# Mutating a nanobody against SecD

The target is a sequence from the preprotein translocase subunit SecD of Pseudomonadota, possibly a single domain. The site combines strands and a helical stretch with neighbouring loops.

Target sequence: MWRSGFVVGLLVVAGCSGPPPAPQGEWSCISDDGRLFVDVAYVGDGMKRGTARMTQSDGALDFDVQMTFQGIWALKADKLTESMTVEIVSAIANGAPMPVENQAVLRNGFGAEQVATVKVTGPDAMALINDVYGLSCTRA

Starting nanobody: QVQLVESGGGLVQAGGSLRLSCAASGFKFNNPEVAWYRQAPGKEREWVAAIFLLAGLIKYADSVKGRFTISRDNAKNTVYLQMNSLKPEDTAVYYCYVNPSGKYWGQGTQVTVSA

Numbering runs sequentially along each chain, without an antibody scheme. All structures and binding outcomes here are computed predictions, and none has been measured. Each round mutates the incumbent, the best design so far, and is judged against it.

## Round 1: F29M and L54H

F29 lies in CDR1 and L54 in CDR2. The starting nanobody has no reliable placement on the target, so neither has assignable contacts. Predicted affinity is lower, and both mutations are dropped. The variant cannot be placed either, leaving the decline unexplained.

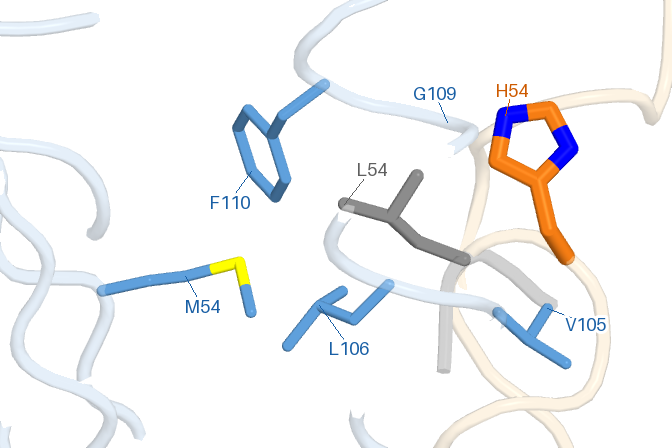
L54H near target M54, L106 and F110, with the old side chain gray, the new one orange and target residues blue. Throughout, dashed lines are the polar contacts of just the one model drawn; the discussion ignores those that don't recur across predictions.

## Round 2: N30R and G56N

N30 in CDR1 and G56 in CDR2 likewise have no known partners. The pair is predicted to boost binding and is carried forward. A pose emerges in which R30 grazes target V132 and Y133, while the backbone of N56 hydrogen-bonds to target N102. Asparagine may steady a loop that glycine left flexible, but either mutation could be responsible.

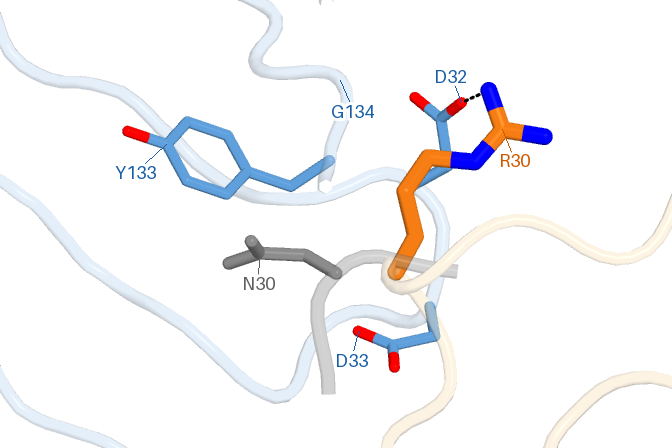
N30R, with the designs superposed, near target D32, D33 and Y133.

## Round 3: P32T and P100R

P32 in CDR1 brushes target D33 and R35, and P100 in CDR3 rests against that same R35. Predicted affinity is higher, so this variant becomes the incumbent.

T32 makes no lasting contact, but R100 forms a salt bridge with target D32 and a hydrogen bond to the target's V132 backbone. Binder N31, L54 and N56 also settle against target V132, L106 and V105, respectively. The charge pair is a plausible cause, though removing the prolines may also let the loops adjust.

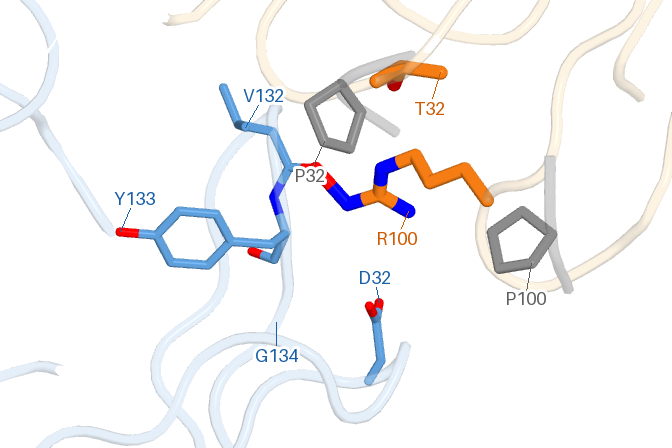
P100R and P32T, with the designs superposed, near target D32, V132 and Y133.

## Round 4: T32K and E33V

In CDR1, T32 has no stable partner. E33 hydrogen-bonds to target Q56 and the backbone of A60 and L61, and lies along the target's G59–L61 loop. The mutations are predicted to boost binding, and both are kept.

K32 hydrogen-bonds to the backbone of target V132, and V33 sits against target Q56 and F63. Binder K59 gains target A60 and N94, while binder L54 loses F110 and N56 loses V105. Valine may suit this partly greasy surface better than a carboxylate, which is costly to bury, and lysine may benefit from nearby target aspartates.

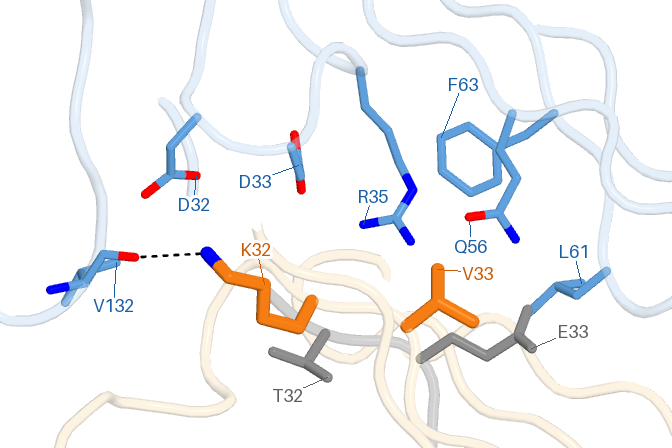
E33V and T32K near target D32, Q56, F63 and V132.

## Round 5: K28S and K59N

K28 in CDR1 shares a backbone-to-backbone hydrogen bond with target D131 and contacts D131 and V132. K59 in CDR2 bonds to the backbone of target A60 and leans on A60, L61 and N94. Predicted affinity is essentially unchanged, and the incumbent stays.

S28 keeps the lysine's contacts, while N59 keeps only the hydrogen bond. Neither long, charged side chain appears essential.

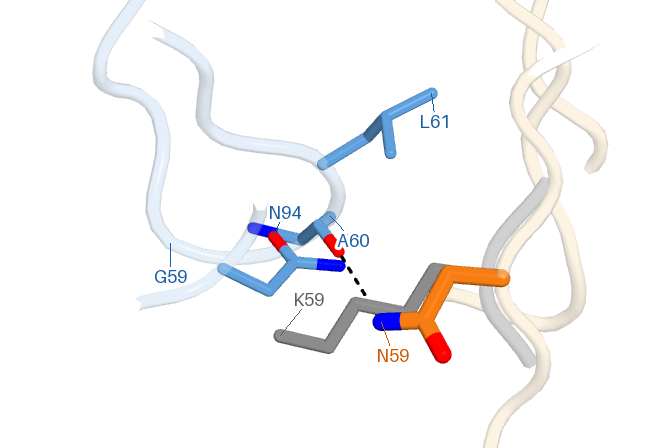
K59N near target A60, L61 and N94.

## Round 6: K32M and F52S

K32 bonds to the backbone of target V132, and F52 in CDR2 lies against target M54 and F63. Predicted affinity is far lower, so neither mutation is kept. The model no longer places the binder reliably. Methionine lacks lysine's hydrogen-bond donor and serine cannot fill an aromatic ring's space, so either loss could matter.

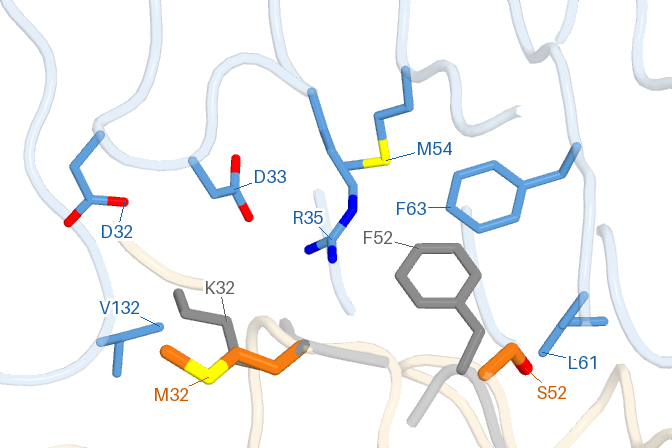
F52S and K32M, with the designs superposed, near target M54, F63 and V132.

## Round 7: I51S and L57Q

Within CDR2, I51 only skims target L61, whereas L57 nestles against target L61, F63 and A93. The pair is predicted to diminish binding sharply and is discarded. No dependable pose remains. Glutamine probably suits that hydrophobic patch poorly, and serine at 51 may weaken the loop's internal support.

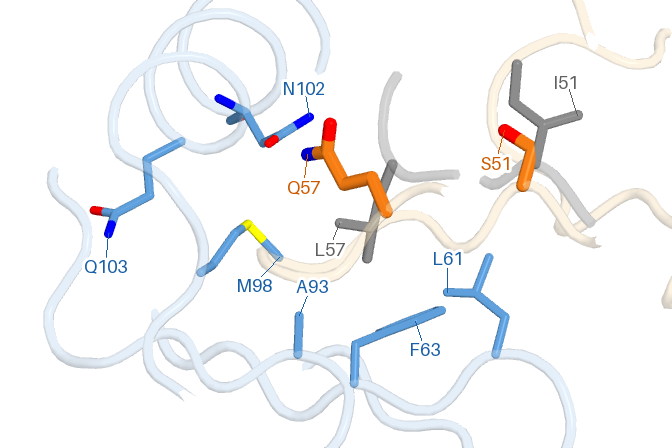
L57Q and I51S, with the designs superposed, near target L61, F63 and A93.

## Round 8: A50Y and L57S

A50 in CDR2 touches target L61, which binder L57 also covers along with F63 and A93. Predicted affinity is much lower, and the incumbent stands. The variant's placement is uncertain. Tyrosine may crowd L61, while serine would leave the hydrophobic patch poorly covered.

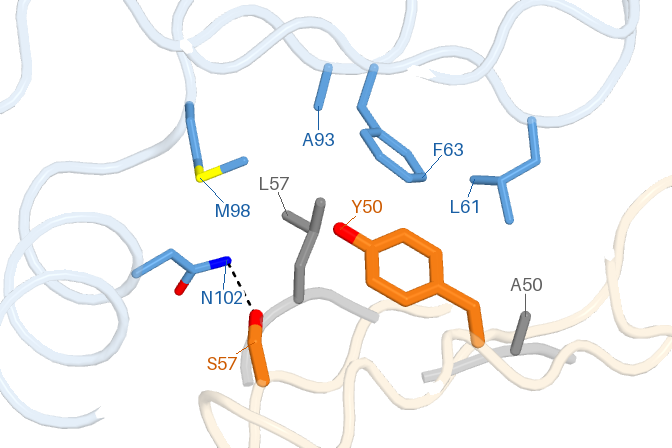
L57S and A50Y near target L61, F63 and A93.

## Round 9: L54P and R100K

Binder L54 contacts target M54, L106 and G109, and R100 pairs with target D32. Predicted affinity stays about level, so the incumbent is retained.

K100 preserves the salt bridge, suggesting that either positive side chain serves. P54 trades leucine's packing for a backbone-to-backbone hydrogen bond with target L106. Binder N31 gains a bond to the target's V132 backbone, V33 reaches target R35 and A55 meets target N102, while R30 loses its bond to target G109. These shifts may offset one another.

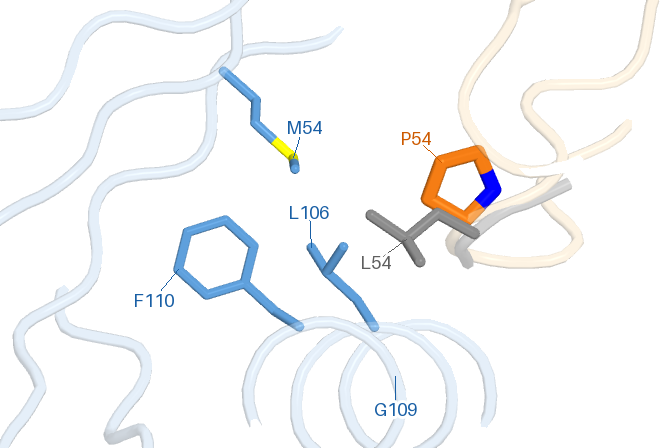
L54P near target M54, L106, G109 and F110.

## Round 10: R30Q and N56T

R30 hydrogen-bonds to the backbone of target G109 and rests on V132, while the N56 backbone bonds to target N102. The mutations are predicted to diminish binding greatly and are set aside. The binder has no trustworthy pose. Glutamine gives up charge and reach, and branched threonine may disfavor the backbone shape at 56; their effects cannot be separated.

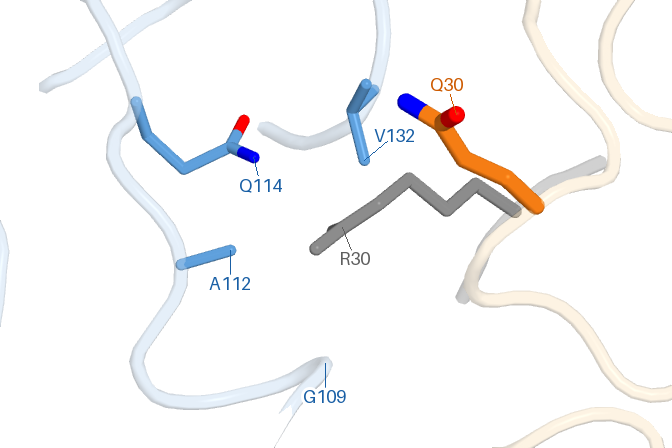
R30Q, with the designs superposed, near target G109, A112 and V132.

## Round 11: K28I and L54W

K28 lies against target D131 and V132, bonding to D131 through the backbone, and L54 covers target M54, L106 and G109. Predicted affinity is lower, leaving the incumbent in place.

I28 still touches D131 but loses the hydrogen bond. W54 spreads across target L36, M54, L106, F110 and V132, yet binder R30 loses its bond to G109 and L57 leaves F63. The bulky ring may displace neighbouring contacts, though isoleucine could share the blame.

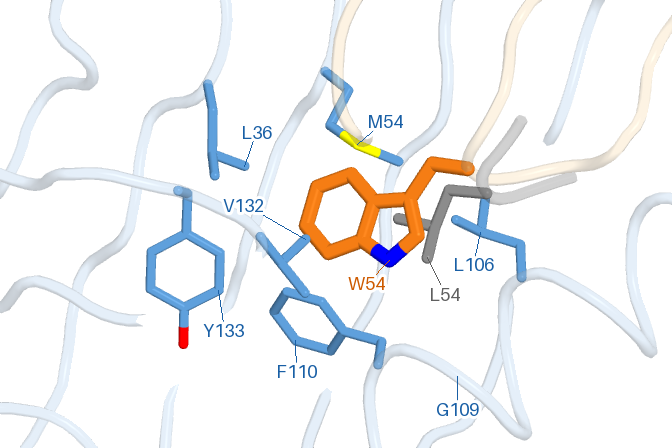
K28I's companion mutation, L54W, near target L36, M54, L106 and F110.

## Round 12: F27L and F52P

F27 in CDR1 has only a glancing contact with target D131, while F52 covers target M54 and F63. The pair is predicted to diminish binding severely and is not kept. The model finds no convincing placement. Proline removes the aromatic ring and may distort CDR2, and leucine could alter how CDR1 folds.

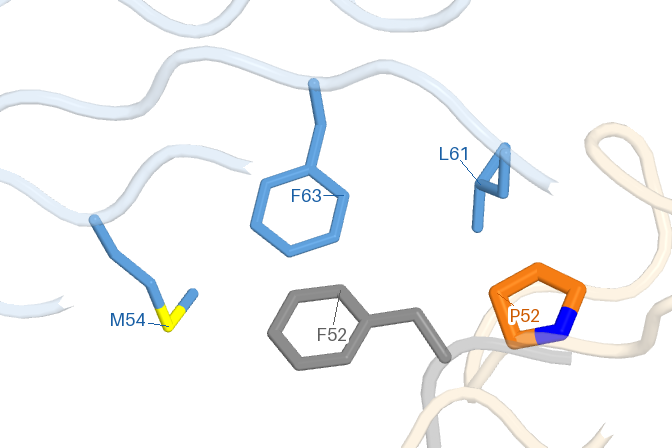
F52P near target M54, L61 and F63.

## Round 13: F52L and A55S

F52 sits on target M54 and F63, and the backbone of A55 in CDR2 bonds to target N102. Predicted affinity is far lower, and the incumbent holds.

L52 keeps the same partners, but S55 exchanges the N102 bond for contact with target L106. Binder R30 and K32 lose their bonds to target G109 and V132. A small change in CDR2's fit may therefore reach CDR1, even with position 52 still hydrophobic.

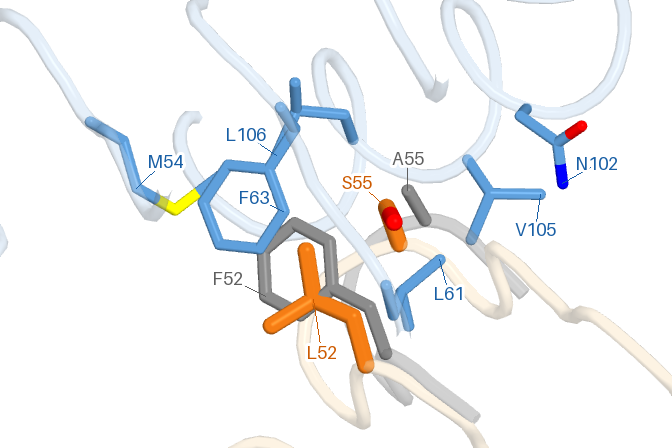
F52L and A55S near target M54, F63, N102 and L106.

## Round 14: F52D and L54S

Binder F52 and L54 both touch target M54, with F52 extending to F63 and L54 to L106 and G109. Predicted affinity is much lower, so both mutations are dropped. No credible pose is found. A carboxylate and a small hydroxyl group are probably poor matches for this nonpolar surface.

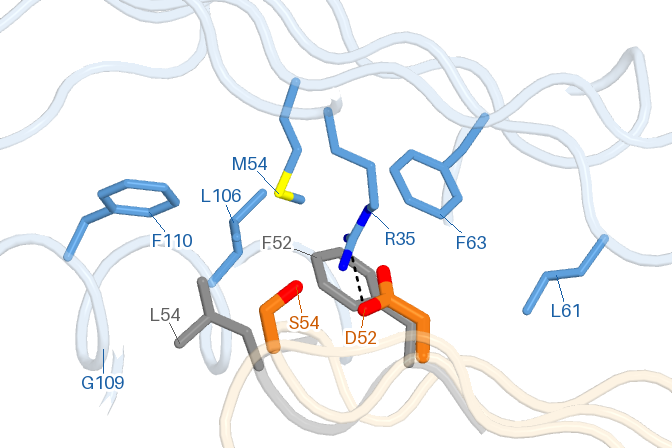
L54S and F52D near target M54, F63 and L106.

## Round 15: R30I and A55L

R30 bonds to the target's G109 backbone and contacts V132, while A55 bonds to target N102. This combination is predicted to diminish binding and is not adopted.

I30 retains only the V132 contact. L55 keeps its backbone bond and adds target M98 and L106. Binder N31 gains a bond to the V132 backbone and V33 reaches target L61, but K28 loses its hold on target D131 and V132. The added packing apparently fails to compensate for a loosened CDR1.

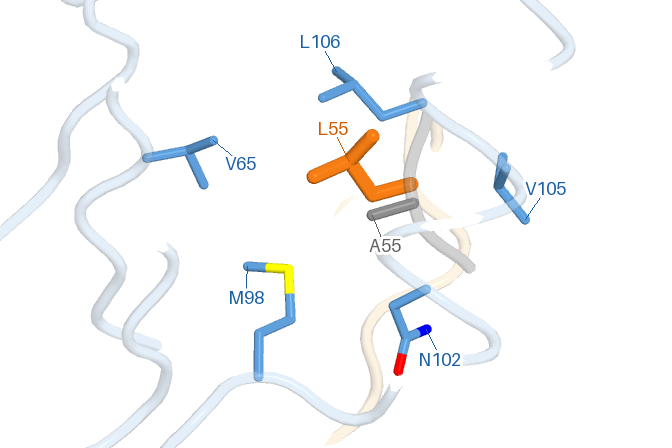
A55L near target M98, N102 and L106.

## The resulting design

The best design is the one from round 4, carrying N30R, P32K, E33V, G56N and P100R. Its predicted affinity is far higher than the start's, and its interface is modelled with confidence.

Final sequence: QVQLVESGGGLVQAGGSLRLSCAASGFKFRNKVVAWYRQAPGKEREWVAAIFLLANLIKYADSVKGRFTISRDNAKNTVYLQMNSLKPEDTAVYYCYVNRSGKYWGQGTQVTVSA

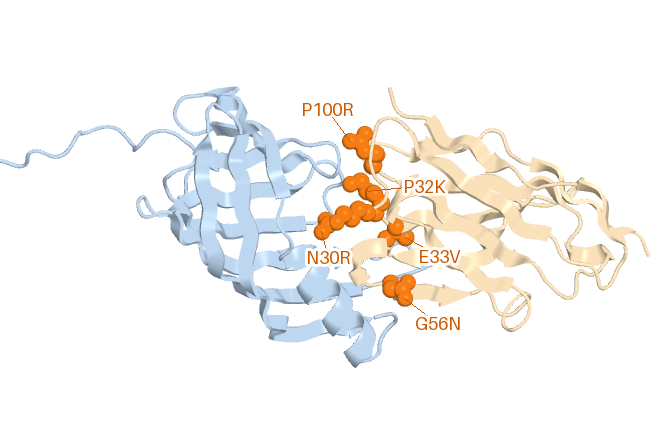
The whole final complex, with the target pale blue, the binder pale orange and side chains that differ from the start as orange spheres.

## What this target wants

The predictions favor a hydrophobic centre: binder V33, A50, F52 and L57 over target M54, L61, F63 and A93, with binder L54 reaching target L106. Every variant replacing F52 or L57 has far lower predicted affinity, although each carries a second mutation.

Around that centre, they favor a positive side chain at 100 for target D32, and long hydrogen-bond donors at 30 and 32 for the target backbone at G109 and V132. Binder A55 and N56 offer their backbones to target N102. Small polar residues appear tolerated at 28 and 59, as does proline at 54 alongside K100.

The predictions argue against polar residues at 52 and 57 and, more tentatively, against large aromatics at 50 or 54. Extra hydrophobic contact appears not to pay when CDR1 loses its hydrogen bonds to the target.